# Antibody recognition of an Fh15-like fatty acid-binding protein

The target is the Fh15-like fatty acid-binding protein of *Ptychodera flava*.

Target sequence: MAFVGKWNFDREENMKEFLVAAGAPASAASSIGRTRGSVEYSQAGNSCTIKTVSSEGTLERTFQFGKPFEMEIPGYGKKSMVVASNEGGKLVFRGSGADKITETREVQGDTMVVTLTKPGVDIAGKCFFSIETSRRRK

Starting antibody Fv, numbered sequentially along each chain: VH: EVQLQQSGAELVKPGASVKLSCTSSGFTSDNFWMQWVKQRPEEGLEWIGRILIGINYIKYDPKFQGKATITVDTSSNTAYLQLNSLTSEDTALYYCTRLEFKFGSEYDYWGQGTLVTVSA VL: DIQMTQSPASLSASVGETVTITCRASGNEDSAVSWFQQKQGKSPQLLVYSTDDLADGVPSRFSGSGSGTQYSLKINSLQPEDFGTYYCQHFYNSPFTFGGGTKLEIK

The predicted pose of the binder on its target:
């Protein structure tokens, strides 16, 4: 799976704007920088584990494709039931219920792009991550 | 209570401009969308555009580009719709609406409408 | 830009009947639909958002459904207060275009 490995935060585009437009509390929108760090993917069969390391500590979650699980929407402070799927090589987390936020992850070369969208919100929030390389010298 | 109060009816000549207002009261959310909707007599609804309060992010339906300008004065909790180069096709009832996303739900609120009549 | 084709344009039904109003979207990528009721002389009111979520205070006899290009509003067990005009609205990305409306008359 193209996502397996460790990814370091590079930059974001419109993430605060997305959260504000989607109705996130002002405190949540102002705390976006606290989630900047690294994310590591691992996969065992139909199970995927995502480990996020930031200045606020380590969060690890495991899910199975096609099976609902609880996921906290970034910056929102509430958990929603989501289903993860592989859609054309993209990793898509579709929420249910009132939040209706969709998170899409896509690998583009050495970059992983995470995109947040919500119906009725014209702004997409994006985070860009770079693959961590352990190479020392050429 | 929450309220959207729109400015009074306007009688204007072709070619002129008009600026409509919509004042919010009783609301607690700082981040919301203010939208404008046109309804000609015995016609349906047409979405004009909206502005995100807090970030000042504006979108219009392409057919209203150049016709309509949406602005806001946050100090008075008032949104504005300016209509330029008025023609008889601009004779309509204009609604302001407020959209809030909170508690995982959508809430919309509508003003009473402002009638604009374009007459020679 | 997505256009919404709403049908029927008008509808007559008796109290207690069930009716369905439909909207067809001109495109099917990332679609979501809102539904509004407008009683004569009043501002529109939101009934359904995100295709199938009822707005606060809306009776459970109203329901929305659909996906892709086809969307429906169903009203079970019509009541006298349900007459008026109903509008669908494309509500995923701007422009948020409305359907042409359905005038519902109760016999």
């Amino acid at each position: 799976m193209a996502f397996v490995g460790k990814w370091n935060f590079d930059r974001e585009e419109n993430m605060k704007e997305f959260l504000v437009a989607a109705g996130a509390p002002a405190s949540a929108a102002s705390s976006i920088g606290r989630t900047r760090g690294s994310v590591e993917y691992s996969q065992a069969g139909n199970s995927c584990t995502i480990k996020t390391v930031s200045s606020e500590g380590t969060l690890e979650r495991t899910f199975q494709f096609g099976k609902p699980f609880e996921m906290e929407i970034p910056g929102y402070g509430k958990k929603s039931m989501v289903v993860a799927s592989n859609e054309g090589g993209k990793l898509v987390f579709r929420g249910s219920g009132a939040d209706k936020i969709t998170e899409t992850r896509e690998v583009q070369g050495d970059t992983m792009v995470v995109t947040l969208t919500k119906p009725g919100v014209d702004i997409a929030g994006k985070c860009f991550f770079s693959i961590e390389t352990s190479r020392r010298r050429k | 209570e929450v309220q959207l109060q729109q400015s009074g009816a306007e009688l204007v000549k072709p070619g002129a401009s008009v600026k409509l207002s919509c004042t919010s009261s009783g609301f607690t959310s700082d981040n919301f969308w203010m939208q404008w909707v046109k309804q000609r007599p015995e016609e349906g609804l047409e979405w004009i555009g909206r502005i995100l309060i807090g970030i000042n992010y504006i979108k219009y339906d392409p057919k209203f580009q150049g016709k309509a300008t949406i602005t806001v004065d946050t100090s008075s909790n008032t949104a504005y719709l300016q209509l330029n180069s008025l023609t008889s096709e601009d004779t309509a009832l204009y609604y302001c609406t407020r959209l809030e996303f909170k508690f995982g739900s959508e809430y919309d609120y509508w003003g009473q409408g402002t009638l604009v009549t374009v007459s020679a | 830009d997505i256009q919404m084709t709403q049908s029927p344009a008008s509808l007559s039904a008796s109290v207690g009947e069930t009716v369905t109003i439909t909207c067809r979207a001109s495109g099917n990528e990332d679609s979501a639909v809102s539904w509004f009721q407008q009683k004569q002389g009043k501002s529109p009111q939101l009934l359904v958002y995100s295709t199938d979520d009822l707005a606060d205070g809306v009776p459970s006899r109203f329901s929305g459904s659909g996906s892709g290009t086809q969307y429906s509003l169903k009203i079970n067990s019509l009541q006298p207060e349900d007459f008026g005009t109903y509008y669908c609205q494309h509500f995923y990305n701007s422009p948020f275009t409305f359907g042409g409306g359905t005038k519902l008359e109760i016999k």

All structures here are computed, and every gain, loss or retention of binding is a prediction rather than a measurement.

## Heavy-chain W33Y

With heavy-chain W33Y, in CDR-H1, the antibody is expected to be a stronger binder. Tyrosine, like tryptophan, rests against the target's helical A21 and hydrogen-bonds to its backbone. Elsewhere, light-chain D52 loses a salt bridge to target K100. These contacts do not explain the gain, though the smaller ring may fit more comfortably. This variant becomes the baseline.

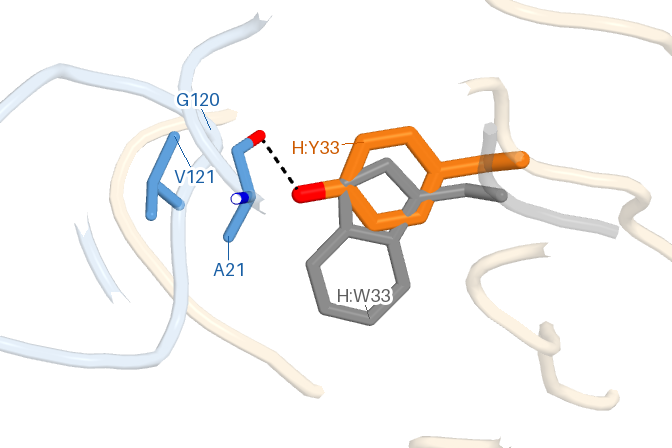
Heavy-chain W33Y near target A21, G120 and V121, with the old side chain gray, the new one orange and target residues blue. The close-ups each come from a single predicted structure, whose polar contacts are dashed; the discussion ignores those that don't recur across predictions.

## Heavy-chain S105R and light-chain V33L

The predicted effect of heavy-chain S105R with light-chain V33L is negative. In CDR-H3, serine grazes target A98, whereas arginine finds no lasting partner. Neither valine nor leucine at the CDR-L1 position engages the target. Heavy-chain F103 also loses contact with target Y76 and K78, so the larger side chains may disturb the loops indirectly. The baseline stands.

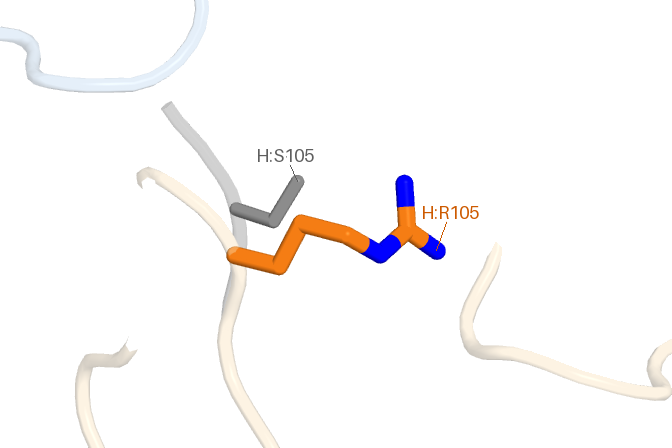
Heavy-chain S105R, with no target residue close enough to be drawn.

## Heavy-chain F103P and S105R

Pairing heavy-chain F103P and S105R in CDR-H3 leaves predicted binding about the same. Phenylalanine spreads across target I73, Y76, K78, A98 and D99; proline keeps only Y76. Arginine, like serine, merely brushes target A98. Possibly in compensation, the heavy-chain G104 backbone gains a hydrogen bond to target D99, and light-chain framework residue Y49 meets target A98. Neither mutation is kept.

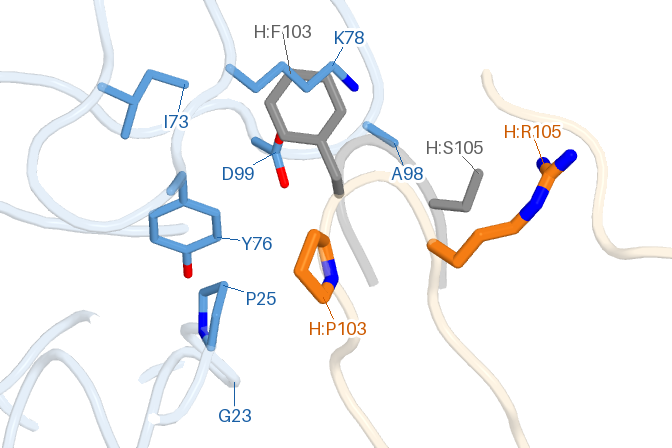
Heavy-chain F103P and S105R, with target residues including Y76, K78, A98 and D99.

## Light-chain F91Y

Light-chain F91Y, in CDR-L3, is expected to give a much weaker binder and is not retained. Both rings lie against target loop residues P119 and G120, and the backbone hydrogen bond to G120 persists. Light-chain A32 loses target P119, while light-chain D52 regains its salt bridge to target K100. Such modest shifts hardly explain so large a penalty; perhaps the snug site cannot accommodate an added hydroxyl.

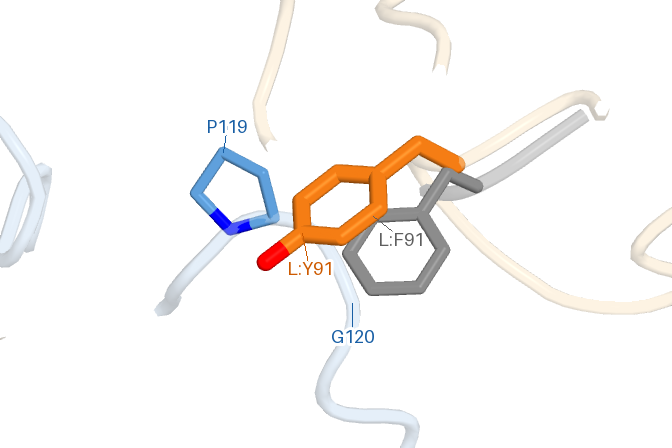
Light-chain F91Y beside target P119 and G120.

## Heavy-chain I55L and F103R

For heavy-chain I55L with F103R, the predicted effect is neutral, and the baseline stays. In CDR-H2, leucine preserves isoleucine's contacts with target E17 and V20. Arginine at 103 gives up all of phenylalanine's contacts and forms no stable replacement. The broad footprint of that aromatic ring therefore seems to contribute less than its size suggests.

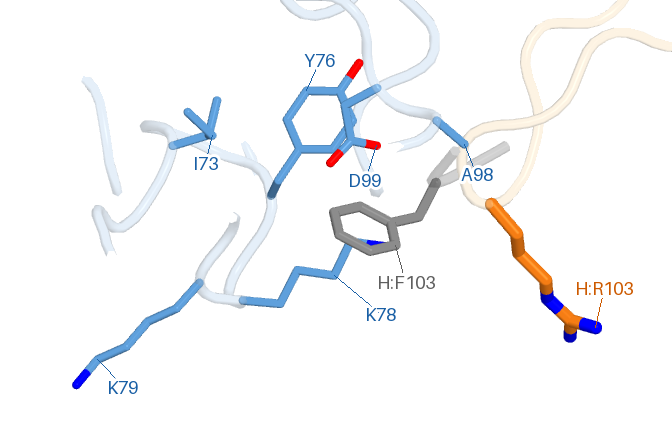
Heavy-chain F103R, with target residues including I73, Y76, K78 and D99.

## Heavy-chain Y33F and F101L

A weaker binder is expected from heavy-chain Y33F with F101L. Without its hydroxyl, residue 33 still touches target A21 but cannot hydrogen-bond to it. In CDR-H3, F101 sits against target A22, K118, G120 and V121, a surface that leucine only skims. Light-chain S94 also trades its backbone hydrogen bond to target D122 for simple contact. Either mutation could be responsible, and both are dropped.

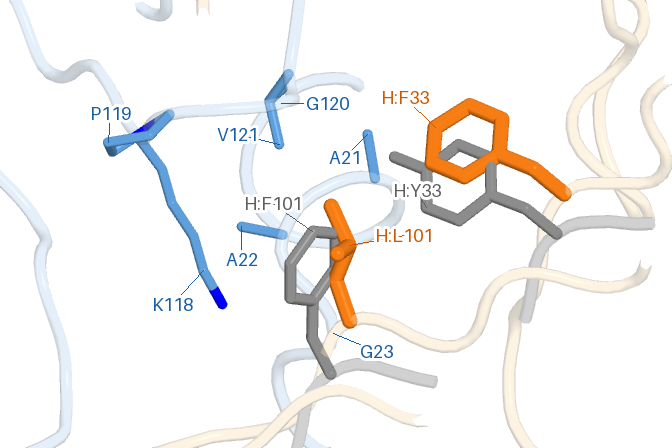
Heavy-chain F101L and Y33F, with target residues including A21, A22, K118 and V121.

## Heavy-chain F103P

On its own, heavy-chain F103P is predicted to make little difference. Proline gives up target I73, A98 and D99, keeps Y76 and K78, and adds P25. The hydrogen bond from the heavy-chain G104 backbone to target D99 appears again, and light-chain D52 pairs with target K100. Proline restricts backbone geometry, which may position the neighboring glycine and offset the lost surface. The baseline is unchanged.

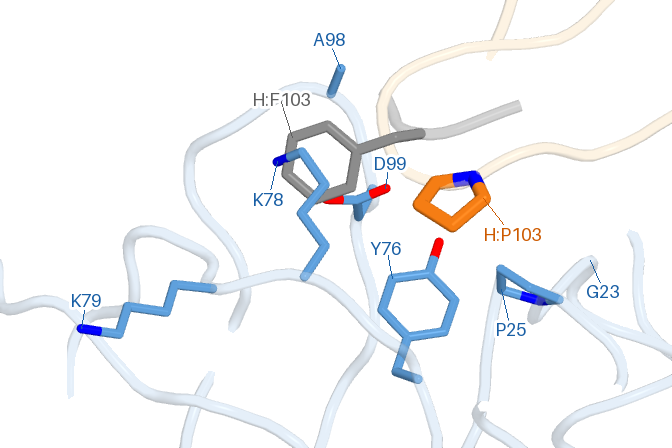
Heavy-chain F103P, with target residues including P25, Y76, K78 and D99.

## Heavy-chain F101D

Heavy-chain F101D has a strongly negative predicted effect and is discarded. Phenylalanine spans the target's helical A22 and its loop residues K118, G120 and V121. With aspartate, the complex cannot be modelled reliably, so no new contacts can be described. Burying a small charged group against largely nonpolar surface is probably costly, even with a target lysine nearby.

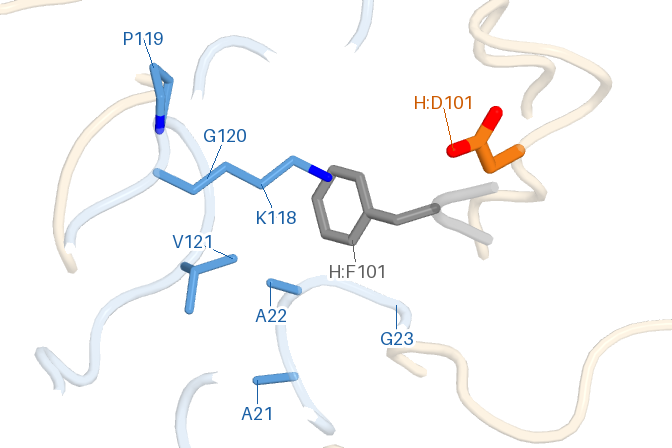
Heavy-chain F101D, with target residues including A22, K118, G120 and V121.

## Heavy-chain N31L and light-chain Y92R

The variant carrying heavy-chain N31L and light-chain Y92R is expected to bind far more weakly. In CDR-H1, leucine keeps asparagine's contact with target V20 but loses its hydrogen bond to the A24 backbone. In CDR-L3, arginine preserves the backbone bond to target G120 but not tyrosine's contact with P119. Heavy-chain F103 also leaves target Y76, and a restored salt bridge from light-chain D52 to target K100 evidently cannot compensate. The two mutations cannot be weighed separately, and neither is kept.

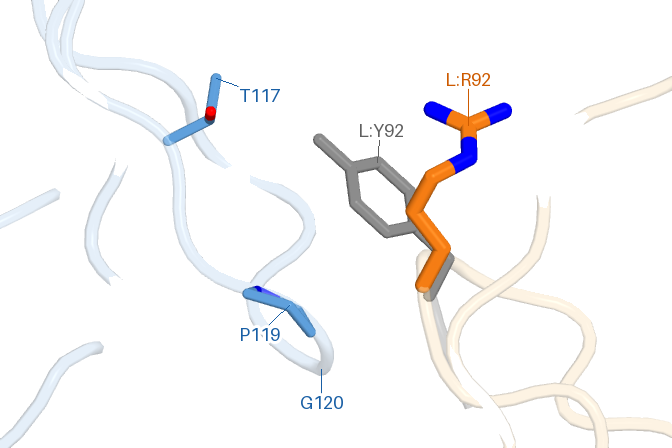
Light-chain Y92R near target T117, P119 and G120.

## Heavy-chain F103P and light-chain N93R

Combining heavy-chain F103P with light-chain N93R has a positive predicted effect. Proline again touches target Y76 and K78, accompanied by the heavy-chain G104 bond to target D99 and the light-chain D52 bridge to target K100. In CDR-L3, asparagine only grazes target D122, whereas arginine lies along V121 and D122 and hydrogen-bonds to the backbone of K118 and V121.

Because F103P alone is neutral, arginine's longer reach probably supplies the gain in this background. Both mutations join W33Y in the baseline.

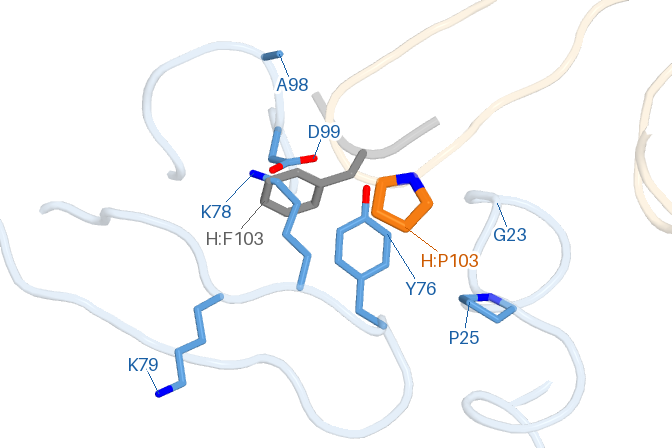
Heavy-chain F103P amid target residues including G23, P25, Y76 and K78.

## Heavy-chain K102N and light-chain D53K

Heavy-chain K102N with light-chain D53K is expected to weaken binding, so the baseline holds. Both residues at CDR-H3 position 102 make only glancing contacts around target G23 and Y76. In CDR-L2, lysine touches target G97 and A98 but forfeits aspartate's salt bridge to K100, which light-chain S50 now contacts. A positive charge beside a target lysine may be unfavorable, although K102N could also contribute.

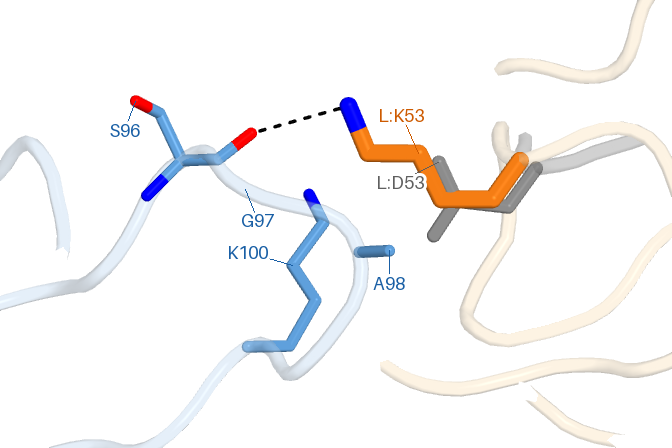
Light-chain D53K near target S96, G97, A98 and K100.

## Heavy-chain Y33F and light-chain A32L

The predicted effect of heavy-chain Y33F with light-chain A32L is strongly negative. Phenylalanine again loses the hydrogen bond to target A21. In CDR-L1, alanine touches target P119, while leucine extends to K100 as well. Light-chain D52 and D53 both lose their salt bridges to that lysine, and light-chain F91 loses target P119. Crowding by leucine is plausible, but its cost cannot be separated from that of the missing hydroxyl. Both mutations are set aside.

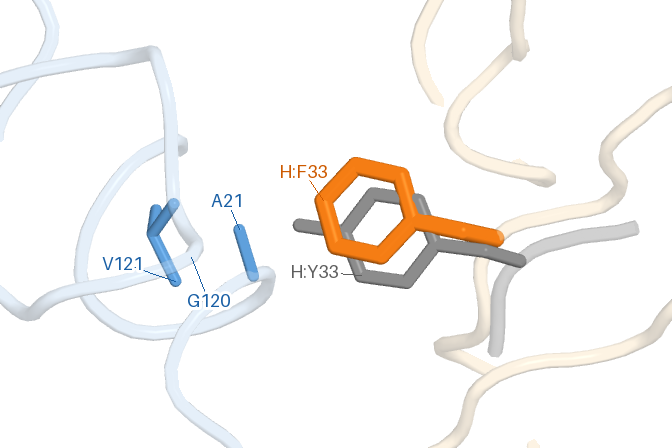
Heavy-chain Y33F near target A21, G120 and V121.

## Heavy-chain I55L and Y57T

Together, heavy-chain I55L and Y57T in CDR-H2 are expected to make a weaker binder. Leucine maintains the contact with target E17, but threonine appears too short to replace tyrosine against target I123. Hydrogen bonds from heavy-chain Y33 to target A21 and from light-chain R93 to target V121 also disappear. Since I55L appeared in a neutral pair, Y57T is the likelier cause, though it is not tested alone. The baseline remains.

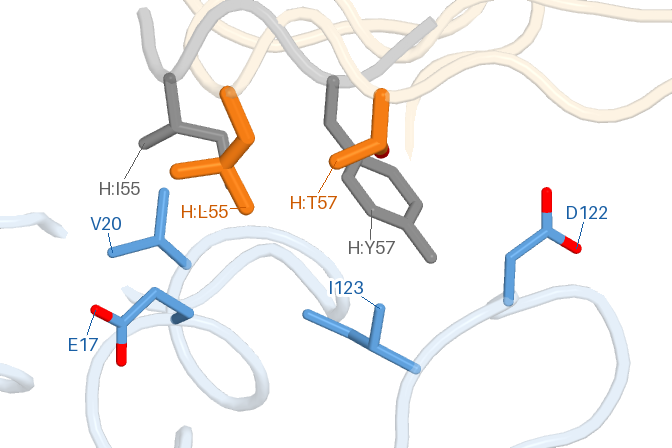
Heavy-chain I55L and Y57T with target E17, V20, D122 and I123.

## Heavy-chain G104V and light-chain R93H

Predicted binding falls sharply with heavy-chain G104V and light-chain R93H. Valine loses glycine's backbone hydrogen bond to target D99 and touches K78, which heavy-chain P103 no longer reaches. Its branched side chain may disfavor a loop shape open to glycine. Histidine loses arginine's bonds to target K118 and V121 and just brushes D122. Either change may matter, and neither goes forward.

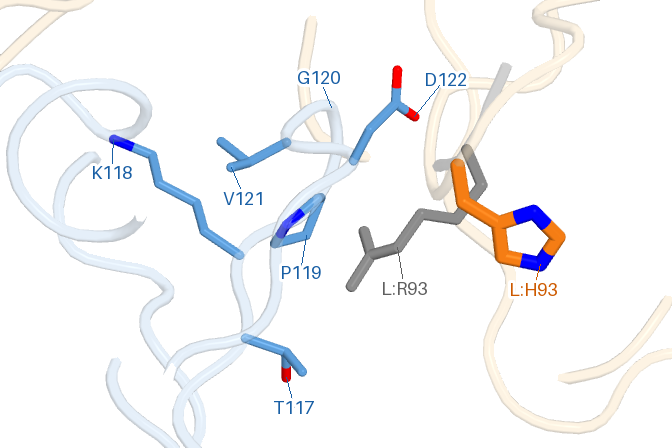
Light-chain R93H beside the target segment from T117 to D122.

## Light-chain F96Q

Light-chain F96Q, in CDR-L3, has a negative predicted effect and is not adopted. Phenylalanine lies against target G120, whereas glutamine makes only faint contact. Glycine has no side chain to shield its backbone, so a flat ring can approach closely. A flexible polar side chain probably covers this surface less well.

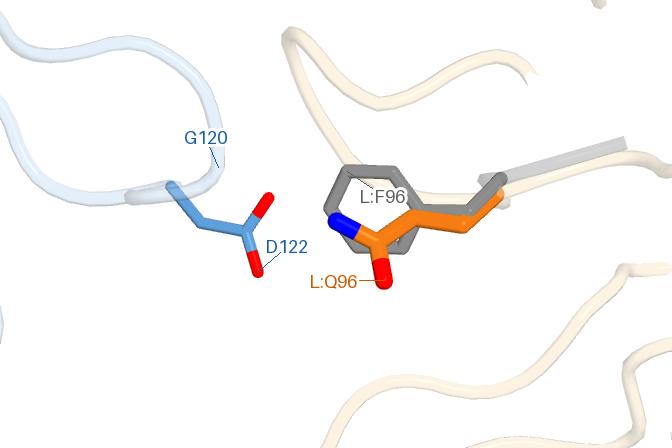
Light-chain F96Q near target G120 and D122.

## Heavy-chain F101N and light-chain D52E

A much weaker binder is expected when heavy-chain F101N accompanies light-chain D52E. Asparagine hydrogen-bonds to the backbone of target V20 and A21 but abandons phenylalanine's contacts with A22, K118, G120 and V121. In CDR-L2, glutamate keeps the charge yet loses the salt bridge to target K100. Heavy-chain N31 and P103 and light-chain A32 also lose contacts.

The result fits a need for an aromatic ring at heavy-chain 101, although D52E may share the cost. The baseline is unchanged.

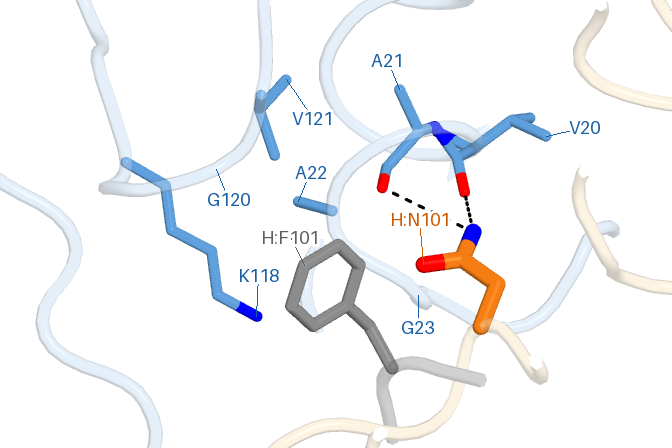
Heavy-chain F101N, with target residues including V20, A21, A22 and V121.

## Light-chain D53Q and R93N

Light-chain D53Q with R93N is expected to yield a stronger binder, and it becomes the baseline. Glutamine gives up the salt bridge to target K100 and lies against G97 and A98, while light-chain S50 gains hydrogen bonds to the backbone of both. Restoring asparagine at 93 removes arginine's bonds to target K118 and V121, and light-chain Y92 loses contact with target P119.

This variant differs only by D53Q from the earlier one that added F103P alone to no effect, which points to glutamine as the source of the gain. A neutral side chain may let CDR-L2 settle against the target loop. Lysine loses the same salt bridge without S50 gaining these bonds.

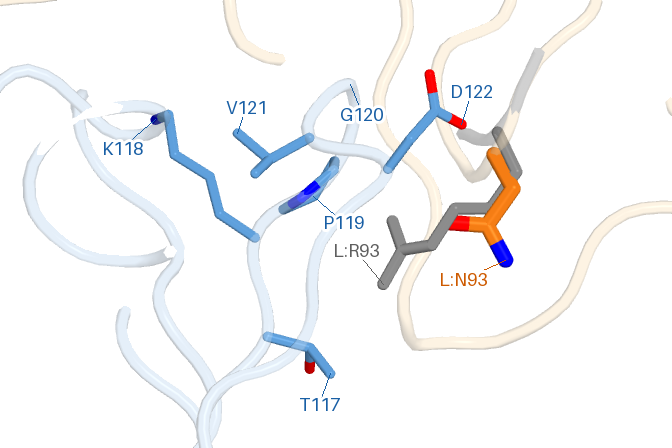
Light-chain R93N beside target residues including K118, V121 and D122.

## The resulting design

The best design carries heavy-chain W33Y and F103P and light-chain D53Q, and is expected to be a far stronger binder than the starting antibody.

Final sequence: VH: EVQLQQSGAELVKPGASVKLSCTSSGFTSDNFYMQWVKQRPEEGLEWIGRILIGINYIKYDPKFQGKATITVDTSSNTAYLQLNSLTSEDTALYYCTRLEFKPGSEYDYWGQGTLVTVSA VL: DIQMTQSPASLSASVGETVTITCRASGNEDSAVSWFQQKQGKSPQLLVYSTDQLADGVPSRFSGSGSGTQYSLKINSLQPEDFGTYYCQHFYNSPFTFGGGTKLEIK

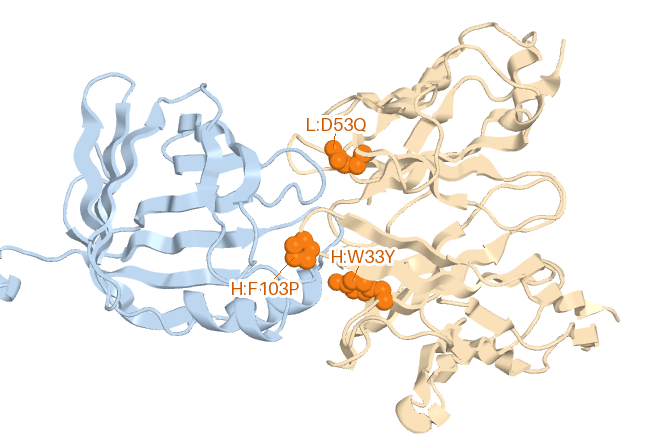
The final complex, with the target pale blue, the antibody pale orange and side chains that differ from the start as orange spheres.

## What this target wants from a binder

The predictions favor aromatic rings around the target's K118–I123 loop and the adjacent helix. Phenylalanine suits heavy-chain 101 and light-chain 91 and 96. Tyrosine is preferred at heavy-chain 33, where it hydrogen-bonds to target A21, and appears useful at heavy-chain 57, against target I123. Heavy-chain R50 and light-chain S94 engage target D122, and light-chain D30 pairs with target R94, though none of these is varied.

Along target G97–K100, the predictions favor backbone hydrogen bonds from light-chain S50 and heavy-chain G104, with neutral glutamine at light-chain 53. Light-chain D52 supplies a salt bridge, but that bridge comes and goes without tracking the outcomes. Heavy-chain 103 accepts varied side chains, and arginine at light-chain 93 appears helpful but dispensable.

The clearest changes to avoid are aspartate at heavy-chain 101, an added hydroxyl at light-chain 91 and glutamine at light-chain 96. On the less direct evidence of paired mutations, the predictions also disfavor bulk at light-chain 32 and heavy-chain 104, positive charge at light-chain 53 and 92, and loss of the hydroxyl at heavy-chain 33.